# Mutations in a minibinder against a Chromadorea SHSP domain-containing protein

Target, an SHSP domain-containing protein from Chromadorea: MSKIAITHDSTTWDWPLQSHDGVVQVQSTGDKFEVKLDVQFFSPNEIEVKVNGQELHIHCRHESRTDEHGTIAREIHRTYKLPSDVDVSTVKSHLTARGLLNITAQKQK

Starting binder, 86 residues: GIRVRRYKLGNVNLYLFEDVDTNLYEAILEKDGRFFPLIEFVADPDFLYDIVKIKIGNEIFEVYIDVYQLGENEFLVKVRLRKLPQ

The two are predicted to dock like this:
Amino acid sequence: MSKIAITHDSTTWDWPLQSHDGVVQVQSTGDKFEVKLDVQFFSPNEIEVKVNGQELHIHCRHESRTDEHGTIAREIHRTYKLPSDVDVSTVKSHLTARGLLNITAQKQK
Amino acid sequence: GIRVRRYKLGNVNLYLFEDVDTNLYEAILEKDGRFFPLIEFVADPDFLYDIVKIKIGNEIFEVYIDVYQLGENEFLVKVRLRKLPQ
């Protein structure tokens, strides 16, 4: 199982806010695979991205804390199947300041 | 068009909104009139499953979402909502 480093701009990180911009998207085109996941409730150290064979695992978890929704804790575990033509060594992830986790990979020629 | 499915567990409702033209889904938990967006996803051949947990006060709720491909652009989305022991 390979852990994928999450790049981010930590100097602009804010508390998660309810956002209408957090649409989750998956794209699998001829030359790339891209997943966008709304993780607005999690800071970078609460998110883990792993690849195991041809499976992409995204695990987000935070302990109980108080925010605009109350005192709550959240956990998400999402699994995607990477298409067989994806070069797993090219998997990258980036977390934007708005809480969008963008995971990309290139397909083998 | 939009199709809505509702799963009820006591005083908690899980609403699953489906855009049938795009296979986009949104799951929203409602408890005592308060709404908690959980997850959005697109049903596609590469999606396997989600497990989403949310703790509200001392109660923990789990939503398990499975996606099965039935045809080229046809998917079955199965959802389970349960309350976990504390």
């Amino acid at each position: 199982m390979s852990k994928i480093a999450i790049t981010h701009d930590s100097t602009t990180w804010d508390w998660p806010l309810q956002s209408h911009d957090g649409v989750v998207q998956v794209q699998s085109t001829g030359d790339k695979f891209e997943v966008k996941l709304d993780v607005q409730f999690f800071s970078p150290n609460e998110i883990e991205v792993k690849v195991n064979g041809q499976e992409l695992h995204i695990h987000c978890r935070h302990e109980s804390r108080t925010d605009e929704h109350g005192t709550i804790a959240r956990e998400i575990h999402r699994t995607y199947k990477l298409p067989s033509d994806v070069d797993v060594s090219t998997v990258k992830s980036h977390l934007t300041a708005r809480g969008l986790l963008n995971i990309t990979a290139q397909k083998q020629k | 068009g939009i199709r809505v499915r509702r799963y009820k567990l006591g005083n908690v409702n899980l609403y699953l909104f489906e855009d049938v033209d795009t296979n986009l889904y949104e799951a929203i938990l409602e408890k005592d009139g308060r709404f908690f967006p959980l997850i959005e996803f697109v049903a596609d051949p590469d999606f396997l499953y989600d497990i989403v947990k949310i703790k509200i006060g001392n109660e923990i709720f789990e939503v398990y979402i499975d996606v099965y491909q039935l045809g080229e652009n046809e998917f079955l989305v199965k959802v389970r909502l349960r309350k976990l022991p504390q």

The binder's fifth strand paired with target residues 73 to 79 through backbone hydrogen bonds. Its fourth strand lay against target V24, H69, I76 and R78, and the loop between the two strands reached target V26, Y80, K81 and P83. All structures and binding outcomes described here were predicted computationally, not measured. Each trial was made on, and compared with, the template, meaning the best design up to that point.

Trial 1. I39->L changed a fourth-strand residue that rested on target I76 and R78. Predicted affinity was about the same, and the template was kept. Leucine only grazed target R78, suggesting that the lost packing contributed little.

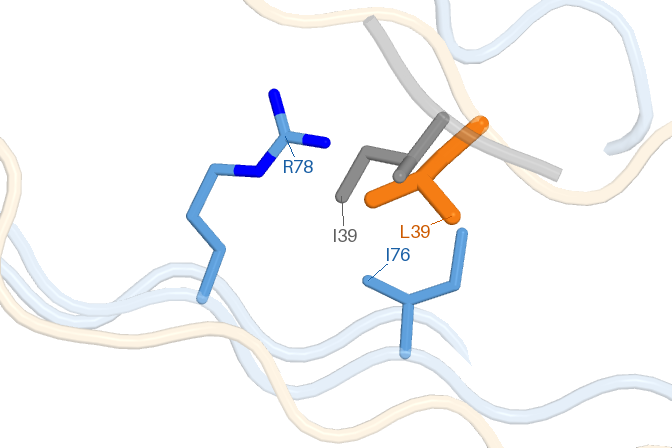
I39->L beside target I76 and R78, with the old side chain in gray, the new one in orange and target residues in blue. The close-ups each come from a single predicted structure, whose polar contacts are dashed; the description keeps to bonds found in a majority of the models.

Trial 2. D46->Y replaced a loop aspartate that touched target P83 and shared a backbone hydrogen bond with target K81. Computed binding went up sharply, and the variant became the template. Tyrosine kept both contacts and added target V26, S28 and F33. Binder V42 also met target V24, while binder I39 left target R78. The ring probably covered a largely nonpolar patch that suited a short, charged side chain poorly.

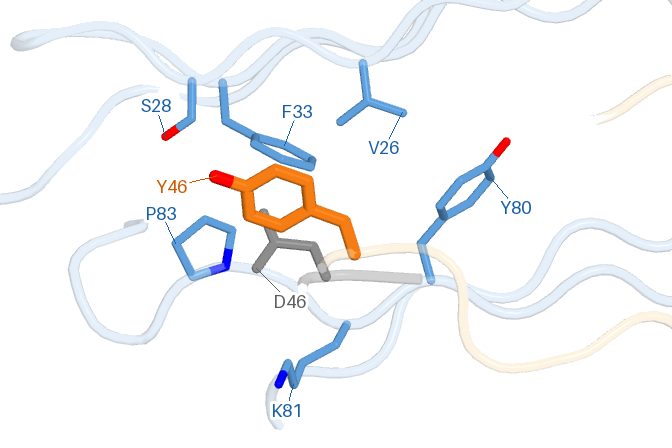
D46->Y among target V26, S28, F33, Y80, K81 and P83.

Trial 3. F36->Y added a hydroxyl to a fourth-strand ring lying against target H69 and I72. The variant ranked level with the template and was not adopted. Tyrosine made the same contacts, so the hydroxyl appeared to add nothing.

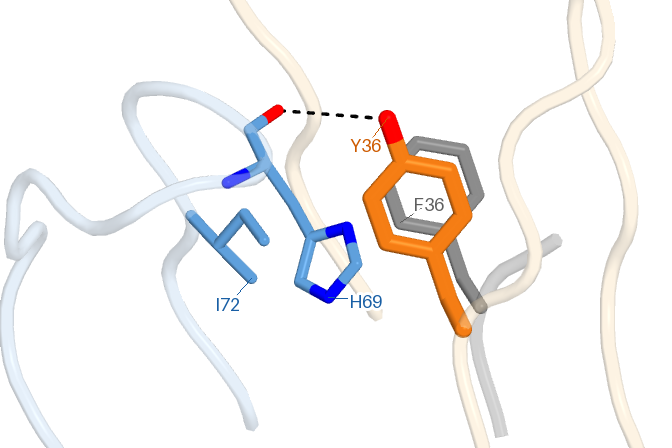
F36->Y beside target H69 and I72.

Trial 4. Y46->I, F47->K and V52->F were combined. Binder Y46 had covered the patch around target F33, binder F47 had touched target R78 and Y80, and binder V52 had met target I76. Predicted affinity was far lower, and the template stood. Isoleucine reached target Y80 but lost target S28 and the backbone bond to K81. Lysine made only marginal contact, while phenylalanine stayed on target I76. Removing both loop aromatics was a plausible cause, although no mutation was isolated.

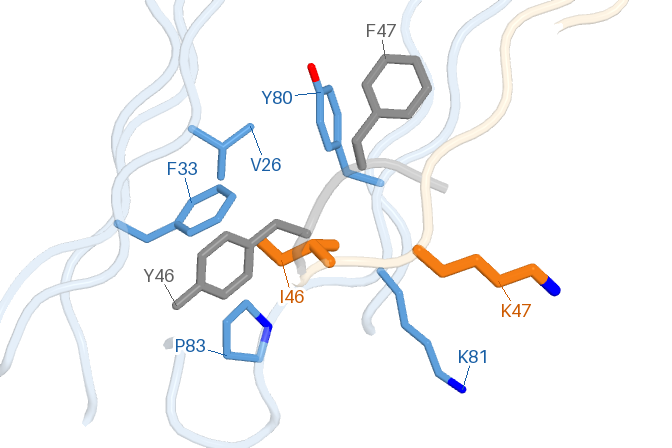
Y46->I and F47->K near target V26, F33, Y80, K81 and P83, with the old binder overlaid on the new pose.

Trial 5. P45->A and I51->Y accompanied Y46->I at the same patch. Binder P45 had brushed target K81, and binder I51 had paired its backbone with target H77. The variant ranked much lower and was discarded. Alanine had no stable contact, and the new tyrosine kept the pairing. Isoleucine retained the bond to target K81 this time but again missed target S28. The mutation shared with trial 4 pointed to the loss of Y46, without proving it responsible.

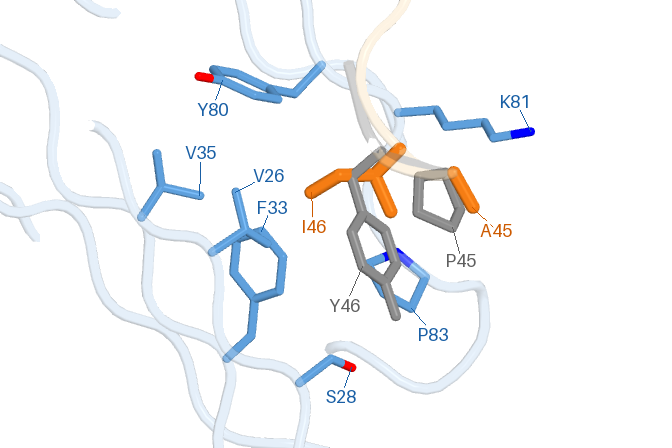
Y46->I and P45->A near target V26, S28, F33, K81 and P83.

Trial 6. D44->L altered a loop residue in contact with target V26. Computed binding went down, so aspartate was retained. Leucine still touched target V26, and binder Y46 gained a hydrogen bond to target S28. These contacts did not explain the decline.

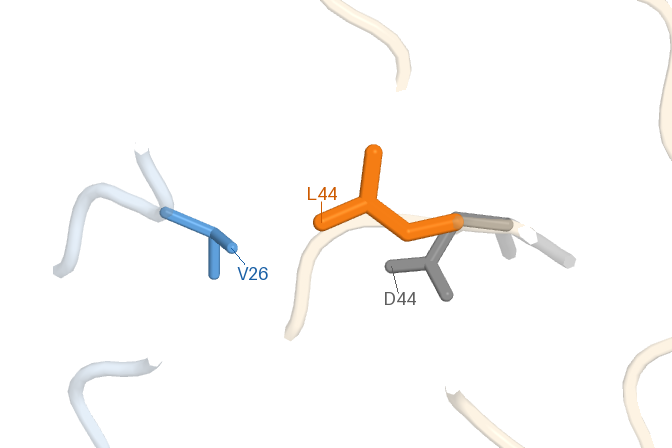
D44->L beside target V26.

Trial 7. V42->L enlarged a fourth-strand side chain that sat against target V24. Predicted affinity was much lower, and the template was unchanged. The binder could no longer be placed reliably, so its new contacts were unknown. The position may favor a compact, beta-branched residue, a type well suited to strands.

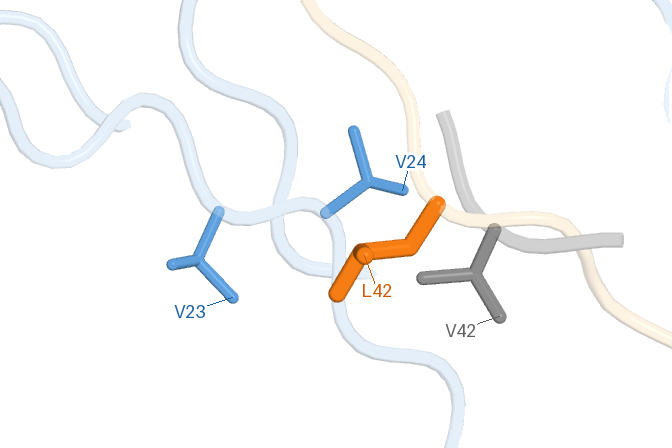
V42->L near target V23 and V24.

Trial 8. F41->Y modified a fourth-strand ring that only skimmed target V24 and R78. The variant ranked lower and was set aside. Tyrosine was equally peripheral, and binder L48 lost contact with target E55, but the cause of the drop was unclear.

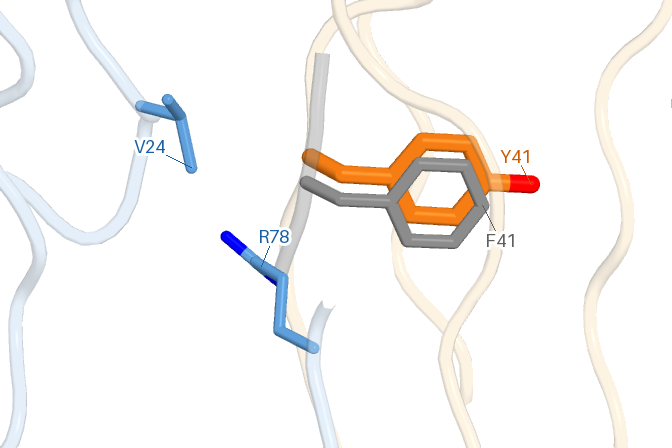
F41->Y near target V24 and R78.

Trial 9. R34->Y replaced a fourth-strand arginine that hydrogen-bonded to the backbone of target H69. Computed binding was essentially unchanged, and the template remained. Tyrosine found no lasting contact, which suggested that the bond was dispensable.

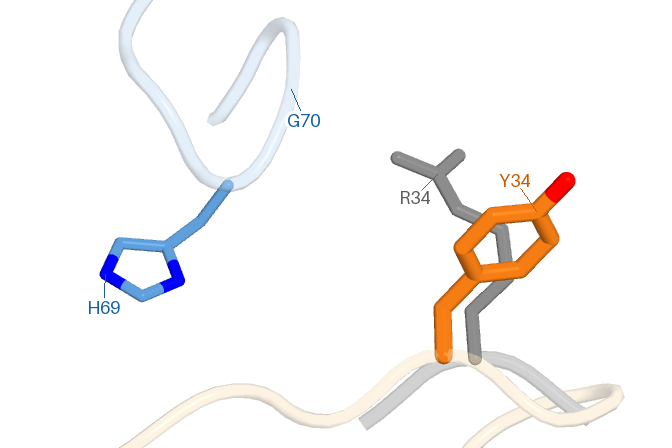
R34->Y near target H69 and G70.

Trial 10. V42->E, I51->L and K55->E were made together. Binder V42 had touched target V24, and the other two had formed backbone bonds with target H77 and A73, respectively. Predicted affinity was lower, and none was carried forward. Both backbone bonds survived, while binder E42 exchanged the nonpolar contact for a hydrogen bond to the backbone of target V26. A preference for valine would fit this and trial 7, though the other mutations may have contributed.

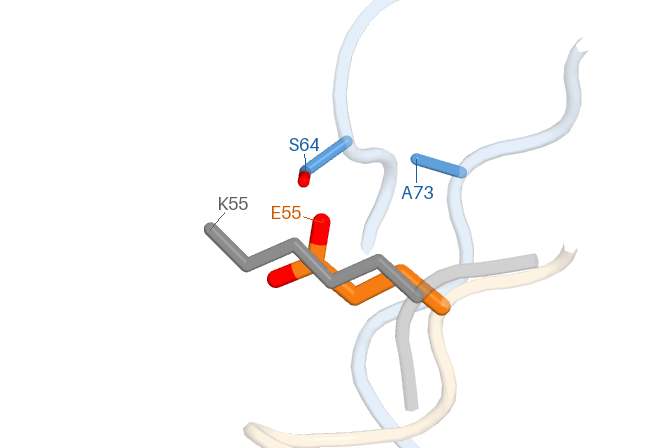
K55->E near target S64 and A73.

Trial 11. F36->E, I51->N and K53->W changed the ring against target H69 and I72 and the residues paired with target H77 and E75. Computed binding went down steeply, and the template was kept. No dependable bound arrangement emerged, leaving the cause unassigned. Asparagine generally suits strands poorly and may have weakened the pairing.

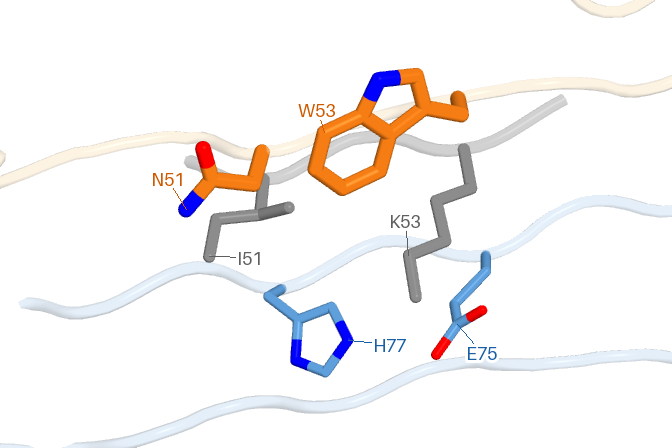
K53->W and I51->N near target E75 and H77.

Trial 12. F36->Y, E40->K and I51->Y were combined. Binder F36 had touched target H69 and I72, while binder E40 and I51 had bonded through their backbones to target R78 and H77, respectively. The variant ranked higher and became the template. Both bonds persisted, lysine formed a salt bridge with target D38, and binder Y51 lay against target H77. Binder Y36 touched only target I72. Because F36->Y alone had been neutral, the charge reversal or the ring at position 51 was the likelier source of the gain.

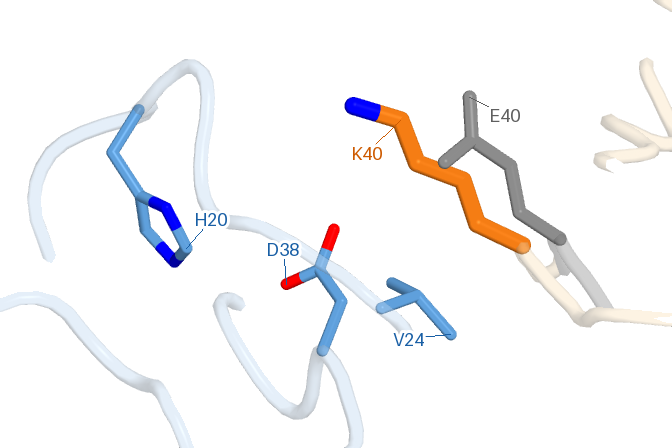
E40->K near target H20, V24 and D38.

Trial 13. F41->I, Y46->L and L48->I changed the peripheral ring near target V24 and R78, the tyrosine on the target F33 patch, and a fifth-strand leucine touching target E55, T79, Y80 and K81. Predicted affinity was far lower, and the set was dropped. Binder L46 missed target S28, and binder I48 lost target E55. An aliphatic residue again seemed a poor substitute for Y46, although its effect could not be separated from the others.

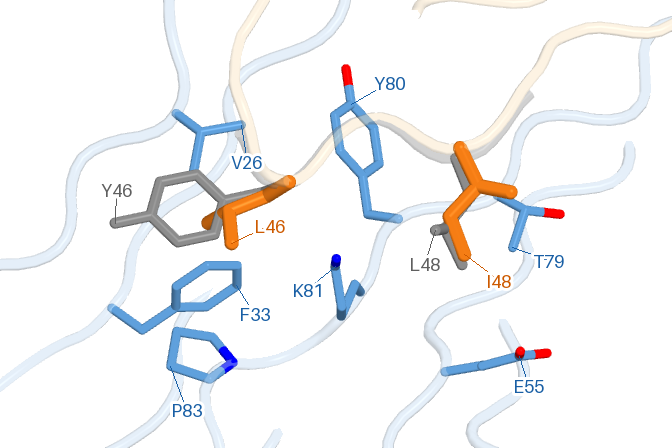
Y46->L and L48->I among target V26, F33, E55, T79, Y80, K81 and P83.

Trial 14. K40->D, D50->Y and G57->H replaced the salt-bridge partners of target D38 and R78 and a loop glycine that grazed target T71. The ranking hardly moved, and the template stayed. Binder D40 sat near the like-charged target D38. Binder Y50 touched target R78 and hydrogen-bonded to target Y80, and binder H57 made a backbone bond with target T71. Either these gains offset the lost salt bridges, or the bridges mattered little.

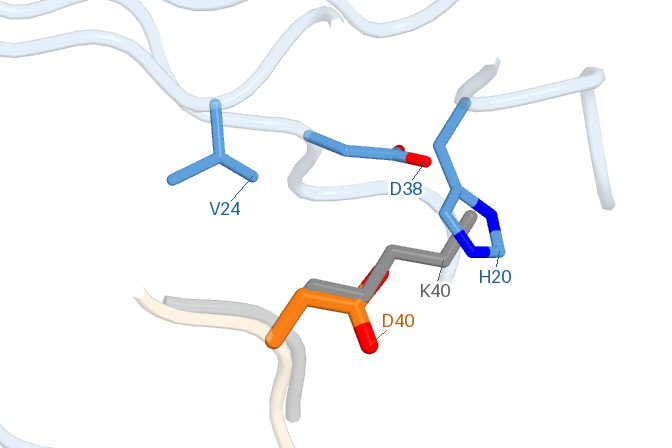
K40->D near target H20, V24 and D38.

Trial 15. Y51->W enlarged the fifth-strand ring lying against target H77. Computed binding went up, making this variant the template. Tryptophan kept the backbone pairing and spanned target E75 and H77. Binder Y49 and D50 gained hydrogen bonds to target T79, while binder F47 left target Y80. The broader ring probably covered more of the target strand and may have tightened the pairing.

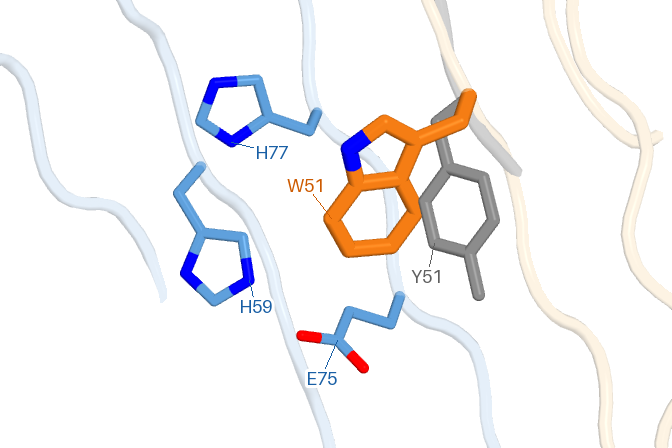
Y51->W beside target H59, E75 and H77.

Trial 16. V52->N put a polar amide in place of the fifth-strand valine against target I76. The variant ranked far lower, and valine was kept. Asparagine still touched target I76, but the hydrogen bonds to target T79 gained in trial 15 disappeared. The amide probably suited both its nonpolar neighbor and the strand conformation poorly.

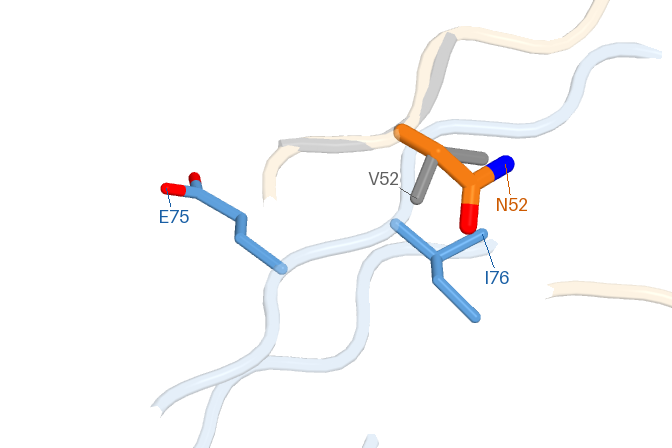
V52->N beside target E75 and I76.

The best design came from trial 15. It carried F36->Y, E40->K, D46->Y and I51->W relative to the start, and its predicted affinity was far higher.

Final binder: GIRVRRYKLGNVNLYLFEDVDTNLYEAILEKDGRFYPLIKFVADPYFLYDWVKIKIGNEIFEVYIDVYQLGENEFLVKVRLRKLPQ

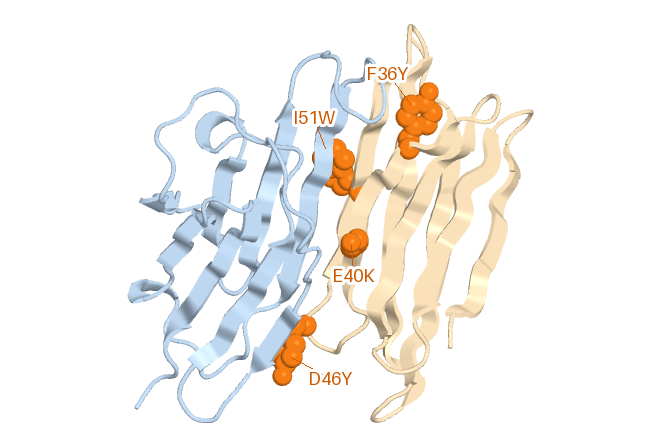
The final complex, with the target in pale blue, the binder in pale orange and side chains that differ from the start as orange spheres.

The predictions favored a binder strand paired with target residues 73 to 79 and supported by aromatic and nonpolar side chains. The clearest preferences were tyrosine at binder position 46, covering target V26, S28, F33 and P83, and tryptophan at binder position 51, across target E75 and H77. Valines at binder positions 42 and 52 suited target V24 and I76, respectively. Binder L48 and K40 had weaker support because they were changed only in combinations, and binder positions 34, 36 and 39 tolerated the single mutations tried.

The predictions argued against leucine at binder position 42 or 44, tyrosine at 41 and asparagine at 52. On the evidence of combined mutations, they also favored avoiding an aliphatic side chain in place of the binder's tyrosine at 46.